The target was a HAD family hydrolase: MLLKAVFWDLDGTLIDSEPLWHDGEIEIAHNNGGEWNEDLGWECSGTPVPHVAEVMIAHGCTLSVPEIDKQLKDYVFKAEVERLPWIPGVQDVLHSLKEADIPSMLVTTSPRRMAENIMKQADGLLAGYVCGDDPYEHKPSPAPYLAAAERLGIAPEDMVKCVVMEDSSSGLRSGAASGATLIAQTGWIRTDTSGLGQFASIDSYEGIDAAALDAFVRQRLGE

The starting binder was this nanobody, numbered sequentially along the chain: QLQLVESGGGLVQAGGSMRLSCAASGTSNIKLMGWHRQAPGKQRELVARIYGGDIKYDDSVKGRFTISRDNTKNTVYLQMNSLKVEDTAVYYCAAVERPESPTRDLKAYWGQGTQVTVSS

Modelled complex:
């Protein structure tokens, strides 16, 4: 195989956290005088948590922005510590990569405590992580992906033999700028992310394994 | 950038009436308009809001306050009748819009507030 490593974004790529965020928003709003529902949750998807809190207050929630921010983050963190909402098929992809001796790394803007929880529940399927608390420029800078590659001993000229799996605008731009073979996951995002430098797009992990990911690298290299 | 300008506050005797208005400028993609209030020493709380065609009132003002919206002027009104001393607060206009943007961030905006004082 030409494939040297796979670098994985977290939300919308390894896990589907949106339902947990929406559940937390609904529970917190209803307990505190506000009105909220799944449609409002989807309207706020991708919005920074303090801005979501302002919208919740505009809909009647009596808590302050800092209180909502803390309670939402605590709600989602507690649920994800109990059980990660893995995207269907992604654990089988990770297993196939491990069987092929191809390392997978997590590259996330999430805090270290969340990255550690992901590592624990990945149960040896991830070789390591770069997280939001690490001293690198955040996405869309390529720095987090380049740092992850460096930790695996992968030279910058070999990034083309690595896959970056991403779903978001900032993440796709980060992966593109790193020089990696960029694959967009489109199945768990509701915005159009086309044209951001992805080599290919997938909308599920069905039929994806280490050989399929190696084939993307071979195609990009013209082999 | 959305700007909100409240008007109509002031001093009124208990049992009286007052009308607040809030004009929004800068955009036409406003999903929610409404009124919140903050009494001394208390948290800001919803009074009434319009979202789509749906209207919601806080229970303490239901039957006494009426919210309405003029979409052609991007203006929301709060008609306050049978005012009580407990209605004394700074009243803030609120709006939620979806800016035209690739990120599509929903944003909430607040006015600077207008004082309503109800004397006994």
């Amino acid at each position: 195989m030409l494939l040297k490593a796979v670098f994985w974004d977290l939300d919308g790529t390894l896990i589907d956290s949106e339902p947990l965020w929406h559940d937390g928003e609904i529970e917190i709003a209803h307990n505190n005088g506000g009105e909220w529902n799944e449609d409002l949750g989807w309207e706020c998807s991708g919005t920074p948590v303090p801005h979501v809190a302002e919208v919740m207050i505009a809909h009647g929630c009596t808590l302050s922005v800092p209180e909502i921010d803390k309670q939402l983050k605590d709600y989602v963190f507690k649920a994800e510590v109990e059980r990660l909402p893995w995207i269907p098929g992604v654990q089988d992809v990770l297993h196939s990569l491990k069987e092929a001796d191809i390392p997978s790394m997590l590259v996330t803007t999430s805090p270290r405590r969340m990255a550690e929880n992901i590592m624990k529940q990945a149960d040896g399927l991830l070789a390591g992580y770069v997280c939001g608390d690490d001293p690198y420029e955040h996405k869309p800078s390529p720095a987090p992906y380049l740092a992850a590659a460096e930790r695996l001993g992968i030279a910058p000229e070999d990034m083309v033999k690595c896959v970056v799996m991403e779903d978001s605008s900032s993440g796709l731009r980060s992966g593109a700028a790193s020089g990696a073979t960029l694959i967009a996951q489109t199945g768990w995002i509701r915005t159009d992310t086309s044209g951001l430098g992805q080599f290919a797009s997938i909308d599920s992990y069905e039929g994806i394994d280490a050989a399929a990911l190696d084939a993307f690298v071979r195609q990009r290299l013209g082999e | 950038q959305l700007q909100l300008v409240e008007s109509g506050g002031g001093l009124v005797q208990a049992g009286g009436s007052m009308r607040l208005s809030c004009a929004a400028s800068g955009t036409s993609n406003i999903k929610l308009m409404g009124w919140h209030r903050q009494a001394p020493g208390k948290q800001r709380e919803l009074v009434a809001r319009i979202y789509g065609g749906d209207i919601k009132y806080d229970d303490s003002v239901k039957g006494r306050f009426t919210i309405s919206r003029d979409n052609t002027k991007n203006t929301v009104y709060l008609q306050m009748n049978s005012l009580k001393v407990e209605d004394t607060a700074v009243y803030y206009c609120a709006a939620v819009e979806r800016p035209e943007s690739p990120t599509r961030d929903l944003k909430a905006y607040w006015g600077q507030g207008t004082q309503v004082t109800v004397s006994s």

All structures and outcomes below were computed from a structural model, and none was measured.

As for Tyr51→Ala + Arg98→Asn, the nanobody ended up with worse predicted binding than the starting design, which remained the reference. Tyr51, in CDR2, had rested against the target's Leu40 and His59 and hydrogen-bonded to its Glu43. Arg98, in CDR3, had leaned on that same glutamate and bonded to its backbone. The mutant could not be placed reliably on the target. Shortening both side chains probably loosened the hold around Glu43, though the cost could not be divided between them.

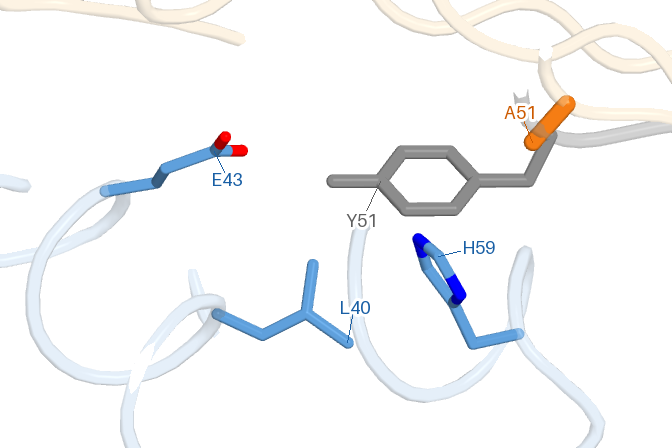
Tyr51→Ala is overlaid on the reference pose, with the old side chain in gray, the new one in orange, and target residues Leu40, Glu43 and His59 in blue. Dashes in these pictures mark polar contacts in a single prediction; only those that persist from model to model count as bonds in the text.

What Pro99→Leu + Asp105→Tyr did, basically, was boost predicted binding by a wide margin, and this mutant became the reference. Both positions lay in CDR3, but residue 99 made no lasting contact before or after. Asp105 had touched the target's Pro48, whereas tyrosine settled against neighboring Thr47. Removing a negative charge plausibly suited a surface rich in glutamates, although the two mutations were not tested separately here. The gain came even as the binder's Tyr51 let go of target Leu40 and Glu43, and its Arg98 lost the backbone hydrogen bond.

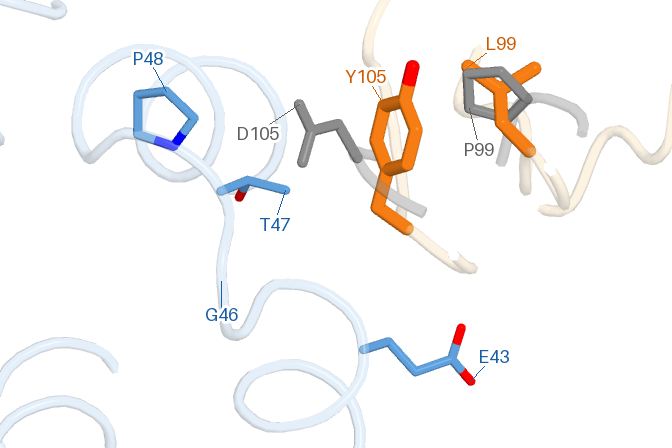
Asp105→Tyr and Pro99→Leu are shown with target residues Glu43, Gly46, Thr47 and Pro48.

Set against the reference, Lys31→Leu + Lys107→Thr roughly matched it in predicted binding and was not kept. Position 31, in CDR1, had no stable partner on the target as either residue. In CDR3, Lys107 had grazed the target's Val55, and threonine only brushed His51 and Val55. Neither lysine seemed to be doing much that would be missed.

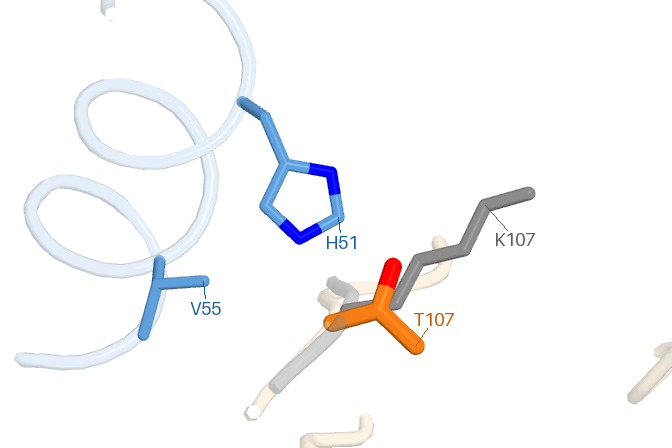
Lys107→Thr is shown beside target residues His51 and Val55.

Binding to the target under Lys31→Leu + Tyr51→Lys + Tyr105→Arg + Lys107→Thr was predicted to improve, and all four mutations passed into the new reference. The binder's Lys51 hydrogen-bonded to target His59, where tyrosine had simply rested against it. Arg105 kept the contact with target Thr47, and Thr107 now sat against target His51. Nearby, the backbone of binder Leu106 gained a hydrogen bond to that histidine, and binder Val96 shifted from target Val55 to His59.

Since the mutations at 31 and 107 had been neutral as a pair, the gain may have come from the positive side chains at 51 and 105, which would complement an acidic surface. It could also have depended on the whole combination.

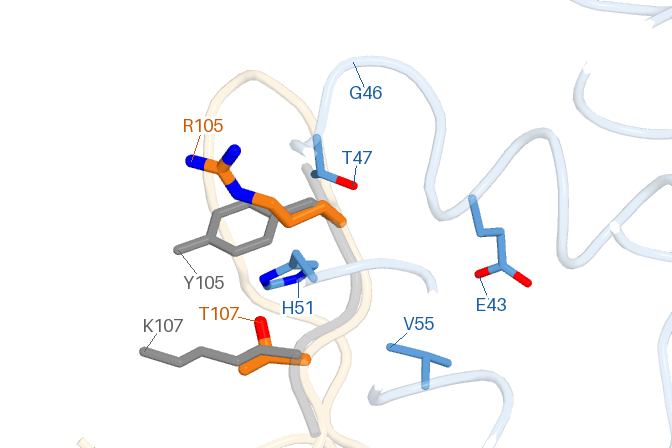
Tyr105→Arg and Lys107→Thr are shown with target residues Glu43, Thr47, His51 and Val55.

When Val96→Tyr was introduced, the modelled complex was far weaker, so valine stayed. This CDR3 residue had been tucked against the target's His59, and with tyrosine no dependable binding arrangement emerged. Because the mutation came alone, the loss could be assigned to it. The likely reason was size, with a large aromatic ring forced into a space that suited a small branched side chain.

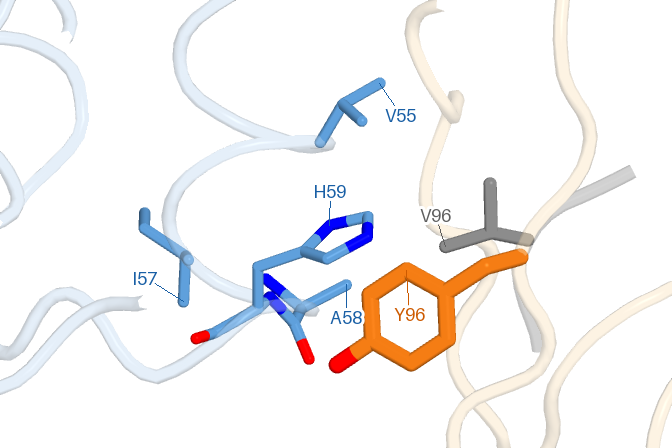
Val96→Tyr is overlaid on the reference pose among target residues Val55, Ile57, Ala58 and His59.

Relative to the reference, Leu32→His + Leu106→His was predicted to be highly detrimental to binding, and it was dropped. Leu32, in CDR1, had touched the target's His59. Leu106, in CDR3, had nestled among target Glu43, Cys44 and Val55. The mutant's position was too uncertain to read new contacts from it. Trading greasy leucines for polar, flat rings may have spoiled the packing at either site or at both.

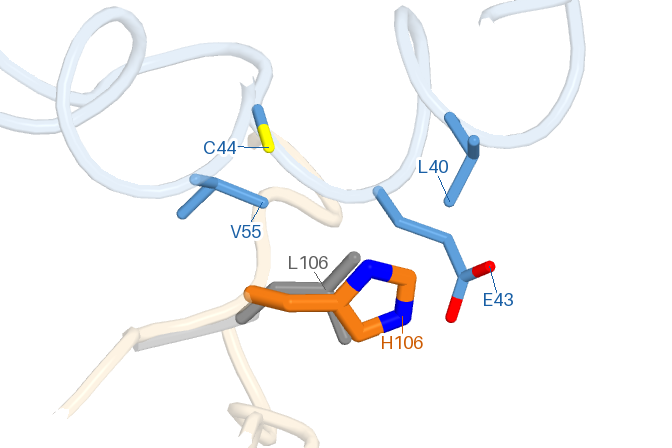
Leu106→His is overlaid on the reference pose with target residues Leu40, Glu43, Cys44 and Val55.

As for Thr107→Leu + Ala108→Leu, the nanobody ended up binding far worse in the model, and the reference stood. These CDR3 neighbors had lain along a target helix, Thr107 against His51 and Ala108 against Glu54 and Val55. No convincing complex was found for the mutant. Position 107 had already accommodated a long lysine, so crowding at the small alanine was the more tempting explanation, but an unproven one.

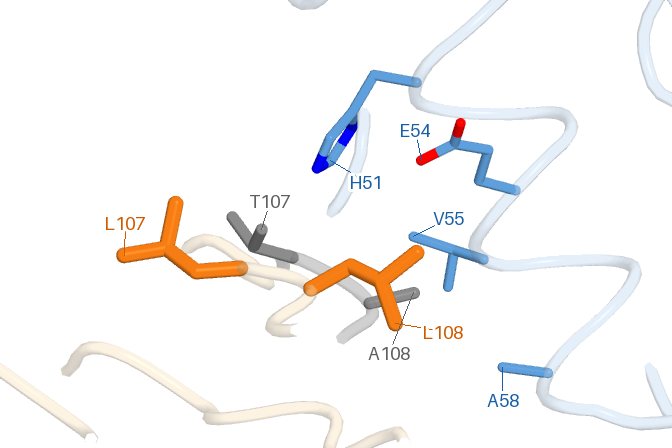
Ala108→Leu and Thr107→Leu are shown with target residues His51, Glu54, Val55 and Ala58.

What Leu31→Ile + Arg105→Tyr did was leave predicted binding about where it was, so the reference did not change. Residue 31 still had no consistent contact. Tyrosine at 105 kept the contact with target Thr47 and also reached target His51, with no clear net benefit. Position 105 apparently accepted either an aromatic ring or a long basic side chain, both of which offer plenty of surface to lay against a loop.

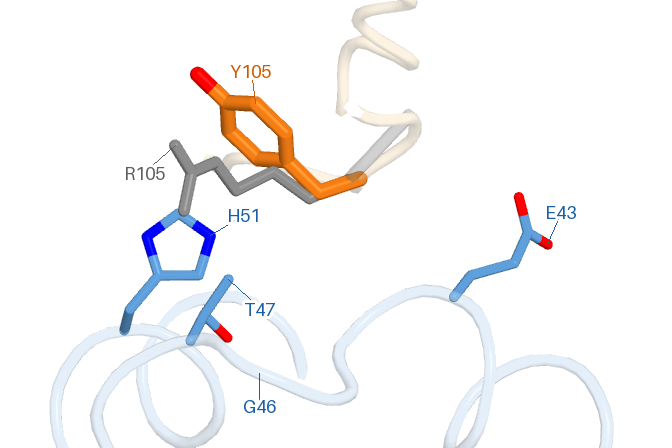
Arg105→Tyr is shown with target residues Glu43, Gly46, Thr47 and His51.

Compared with the reference, Gly52→Asn + Thr107→Val came out about level in computed binding and was not carried forward. Position 52, in CDR2, did not engage the target steadily in either form. Val107 only skimmed target Val55, giving up threonine's contact with target His51, and the Leu106 backbone lost its bond to that histidine. Meanwhile, the binder's Lys51 gained packing against target His59, and its Asp54 was no longer close to the like-charged target Glu35. These small gains and losses may have cancelled.

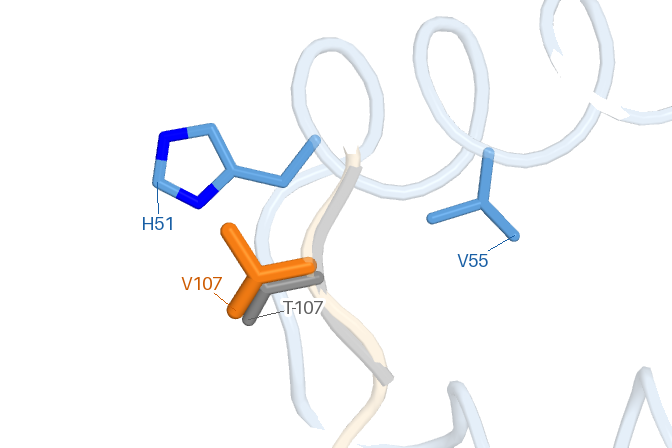
Thr107→Val is shown beside target residues His51 and Val55.

Predicted binding under Leu99→Pro was improved, and this return to the starting residue became the reference. Neither side chain held a lasting contact with the target, so direct contacts at 99 did not explain the result. Farther along CDR3, however, Arg105 gained contact with target Glu43 and a hydrogen bond to the backbone of target Ser45. Proline restricts backbone motion and may have held the loop in a more suitable shape. The result also hinted that Asp105→Tyr had driven the earlier large gain, although the surrounding sequence had changed since then.

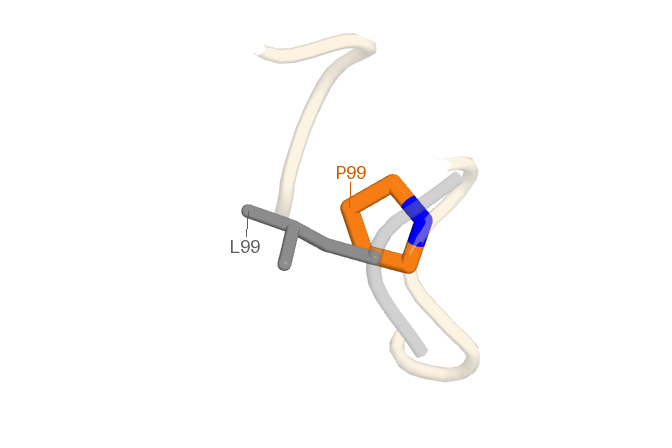
Leu99→Pro is shown with no target residue near enough to be drawn.

When Arg49→Thr + Val96→Met + Arg105→Leu + Leu106→Thr was introduced, the predicted complex was much weaker, and the mutant was set aside. In the reference, Arg49 of CDR2 formed a salt bridge with target Glu35, and Val96 met target His59. Arg105 lay across the target's Glu43, Cys44 and Thr47 while bonding to Ser45. Leu106 supplemented its packing with backbone hydrogen bonds to target Glu43 and His51.

The mutant had no trustworthy placement. It removed two positive charges, lengthened residue 96 and shortened residue 106, and any of these could have contributed.

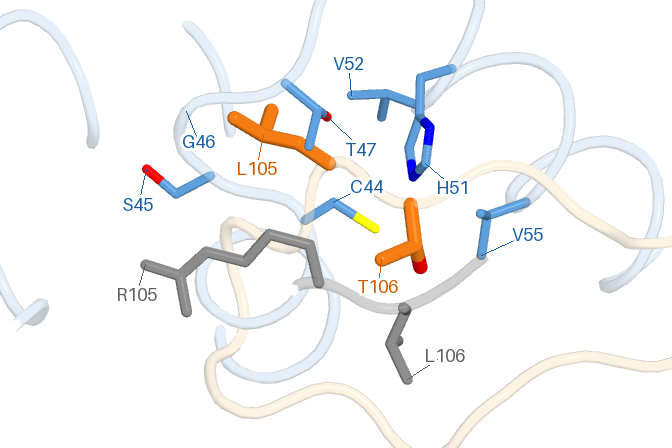
Arg105→Leu and Leu106→Thr are overlaid on the reference pose with target residues including Cys44, Ser45, Thr47, His51 and Val55.

Leu106→Gln + Ala108→Arg was expected to be very damaging to binding relative to the reference, which was retained. Both original side chains had presented nonpolar surfaces to the target's Val55, and the model could not settle on a fit for their replacements. Glutamine would put a polar amide where leucine had packed. Arginine might look like a good partner for target Glu54, but it was perhaps too bulky for a spot occupied by a single methyl group.

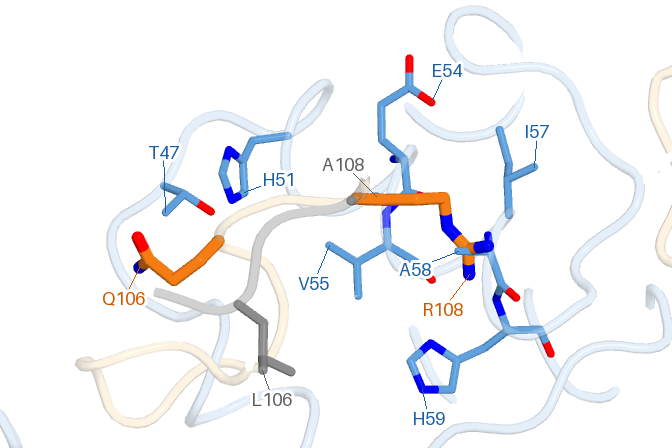
Leu106→Gln and Ala108→Arg are overlaid on the reference pose with target residues including His51, Glu54, Val55 and Ala58.

Against the reference, Lys51→Ser + Val96→Ile + Arg98→Gly + Leu106→Asp fell far short in predicted binding and was discarded. Its geometry was unresolved, leaving only the old contacts as a guide. The mutations removed the lysine that bonded to target His59 and the arginine that by now formed a salt bridge with target Glu43, while slightly enlarging residue 96. Aspartate at 106 would also bring a negative charge toward Glu43. Repulsion and lost packing were both plausible causes.

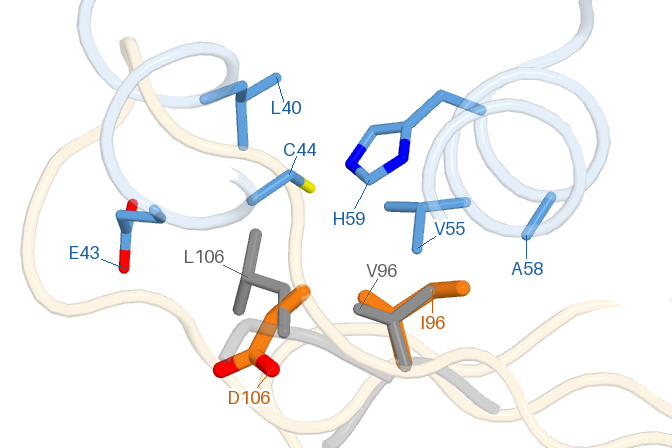
Leu106→Asp and Val96→Ile are overlaid on the reference pose with target residues including Glu43, Cys44, Val55 and His59.

Under Arg49→Gln + Lys56→Arg + Arg105→Gln + Leu106→Phe, modelled binding was sharply reduced, and the reference held. The binder's Lys56, in CDR2, had only glanced off target Gly33 and Glu35, and arginine preserved its charge. The glutamines, by contrast, removed the salt bridge to target Glu35 and a positive charge beside target Glu43. Phenylalanine kept position 106 hydrophobic but changed its size and shape. With no reliable structure for the mutant, these effects could not be separated.

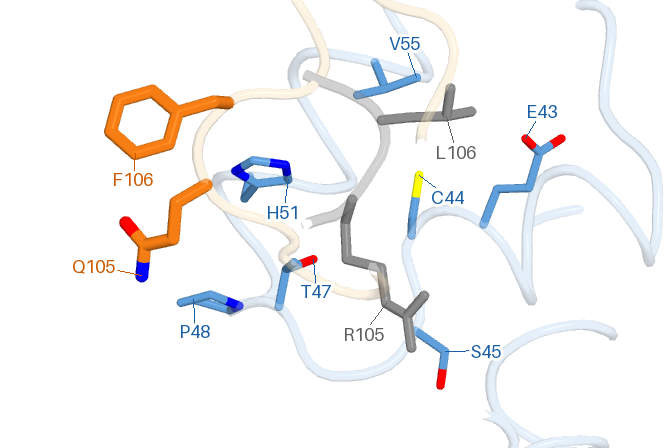
Arg105→Gln and Leu106→Phe are overlaid on the reference pose with target residues including Glu43, Cys44, Thr47, His51 and Val55.

The best design overall was the reference established by Leu99→Pro. It differed from the start by Lys31→Leu + Tyr51→Lys + Asp105→Arg + Lys107→Thr, was predicted to bind far better, and had a confidently modelled interface.

Its sequence was: QLQLVESGGGLVQAGGSMRLSCAASGTSNILLMGWHRQAPGKQRELVARIKGGDIKYDDSVKGRFTISRDNTKNTVYLQMNSLKVEDTAVYYCAAVERPESPTRRLTAYWGQGTQVTVSS

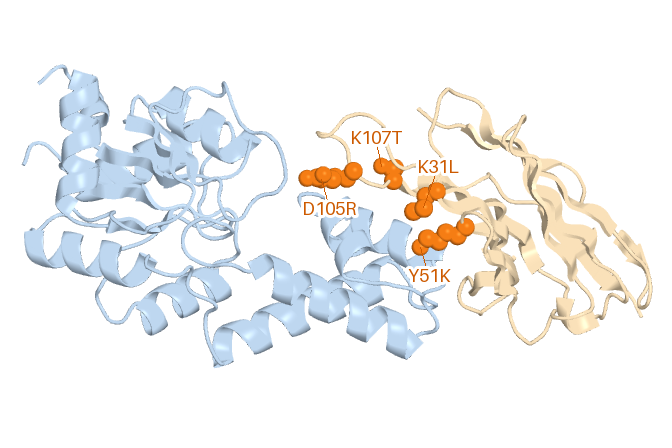
The whole final complex is shown with the target in pale blue, the binder in pale orange, and the side chains that differ from the start as orange spheres.

Taken together, the predictions favored a binder that brought positive side chains to this acidic surface. Arg49 paired with target Glu35, Arg98 paired with target Glu43, and Lys51 hydrogen-bonded to target His59. At binder position 105, designs with arginine or tyrosine against target Thr47 fared best, and proline at 99 beat leucine without steadily touching the target.

The predictions also favored compact nonpolar side chains against the target's helices: Leu32 and Val96 at His59, Leu106 among Glu43, Cys44 and Val55, and Ala108 beside Glu54 and Val55. The framework contributed too, although it was never varied. Its His36, Gln43 and Trp110 hydrogen-bonded to target Ala58, Glu67 and Glu54, respectively, and its Leu46 rested on target Gly60. Binder positions 31, 52 and 107 tolerated some change.

The clearest thing to avoid was a bulky tyrosine at 96. Mutants that replaced Leu32 or Leu106, enlarged Ala108, or removed Arg49 or Arg98 were also all predicted to bind worse, though each carried other mutations that may have shared the blame.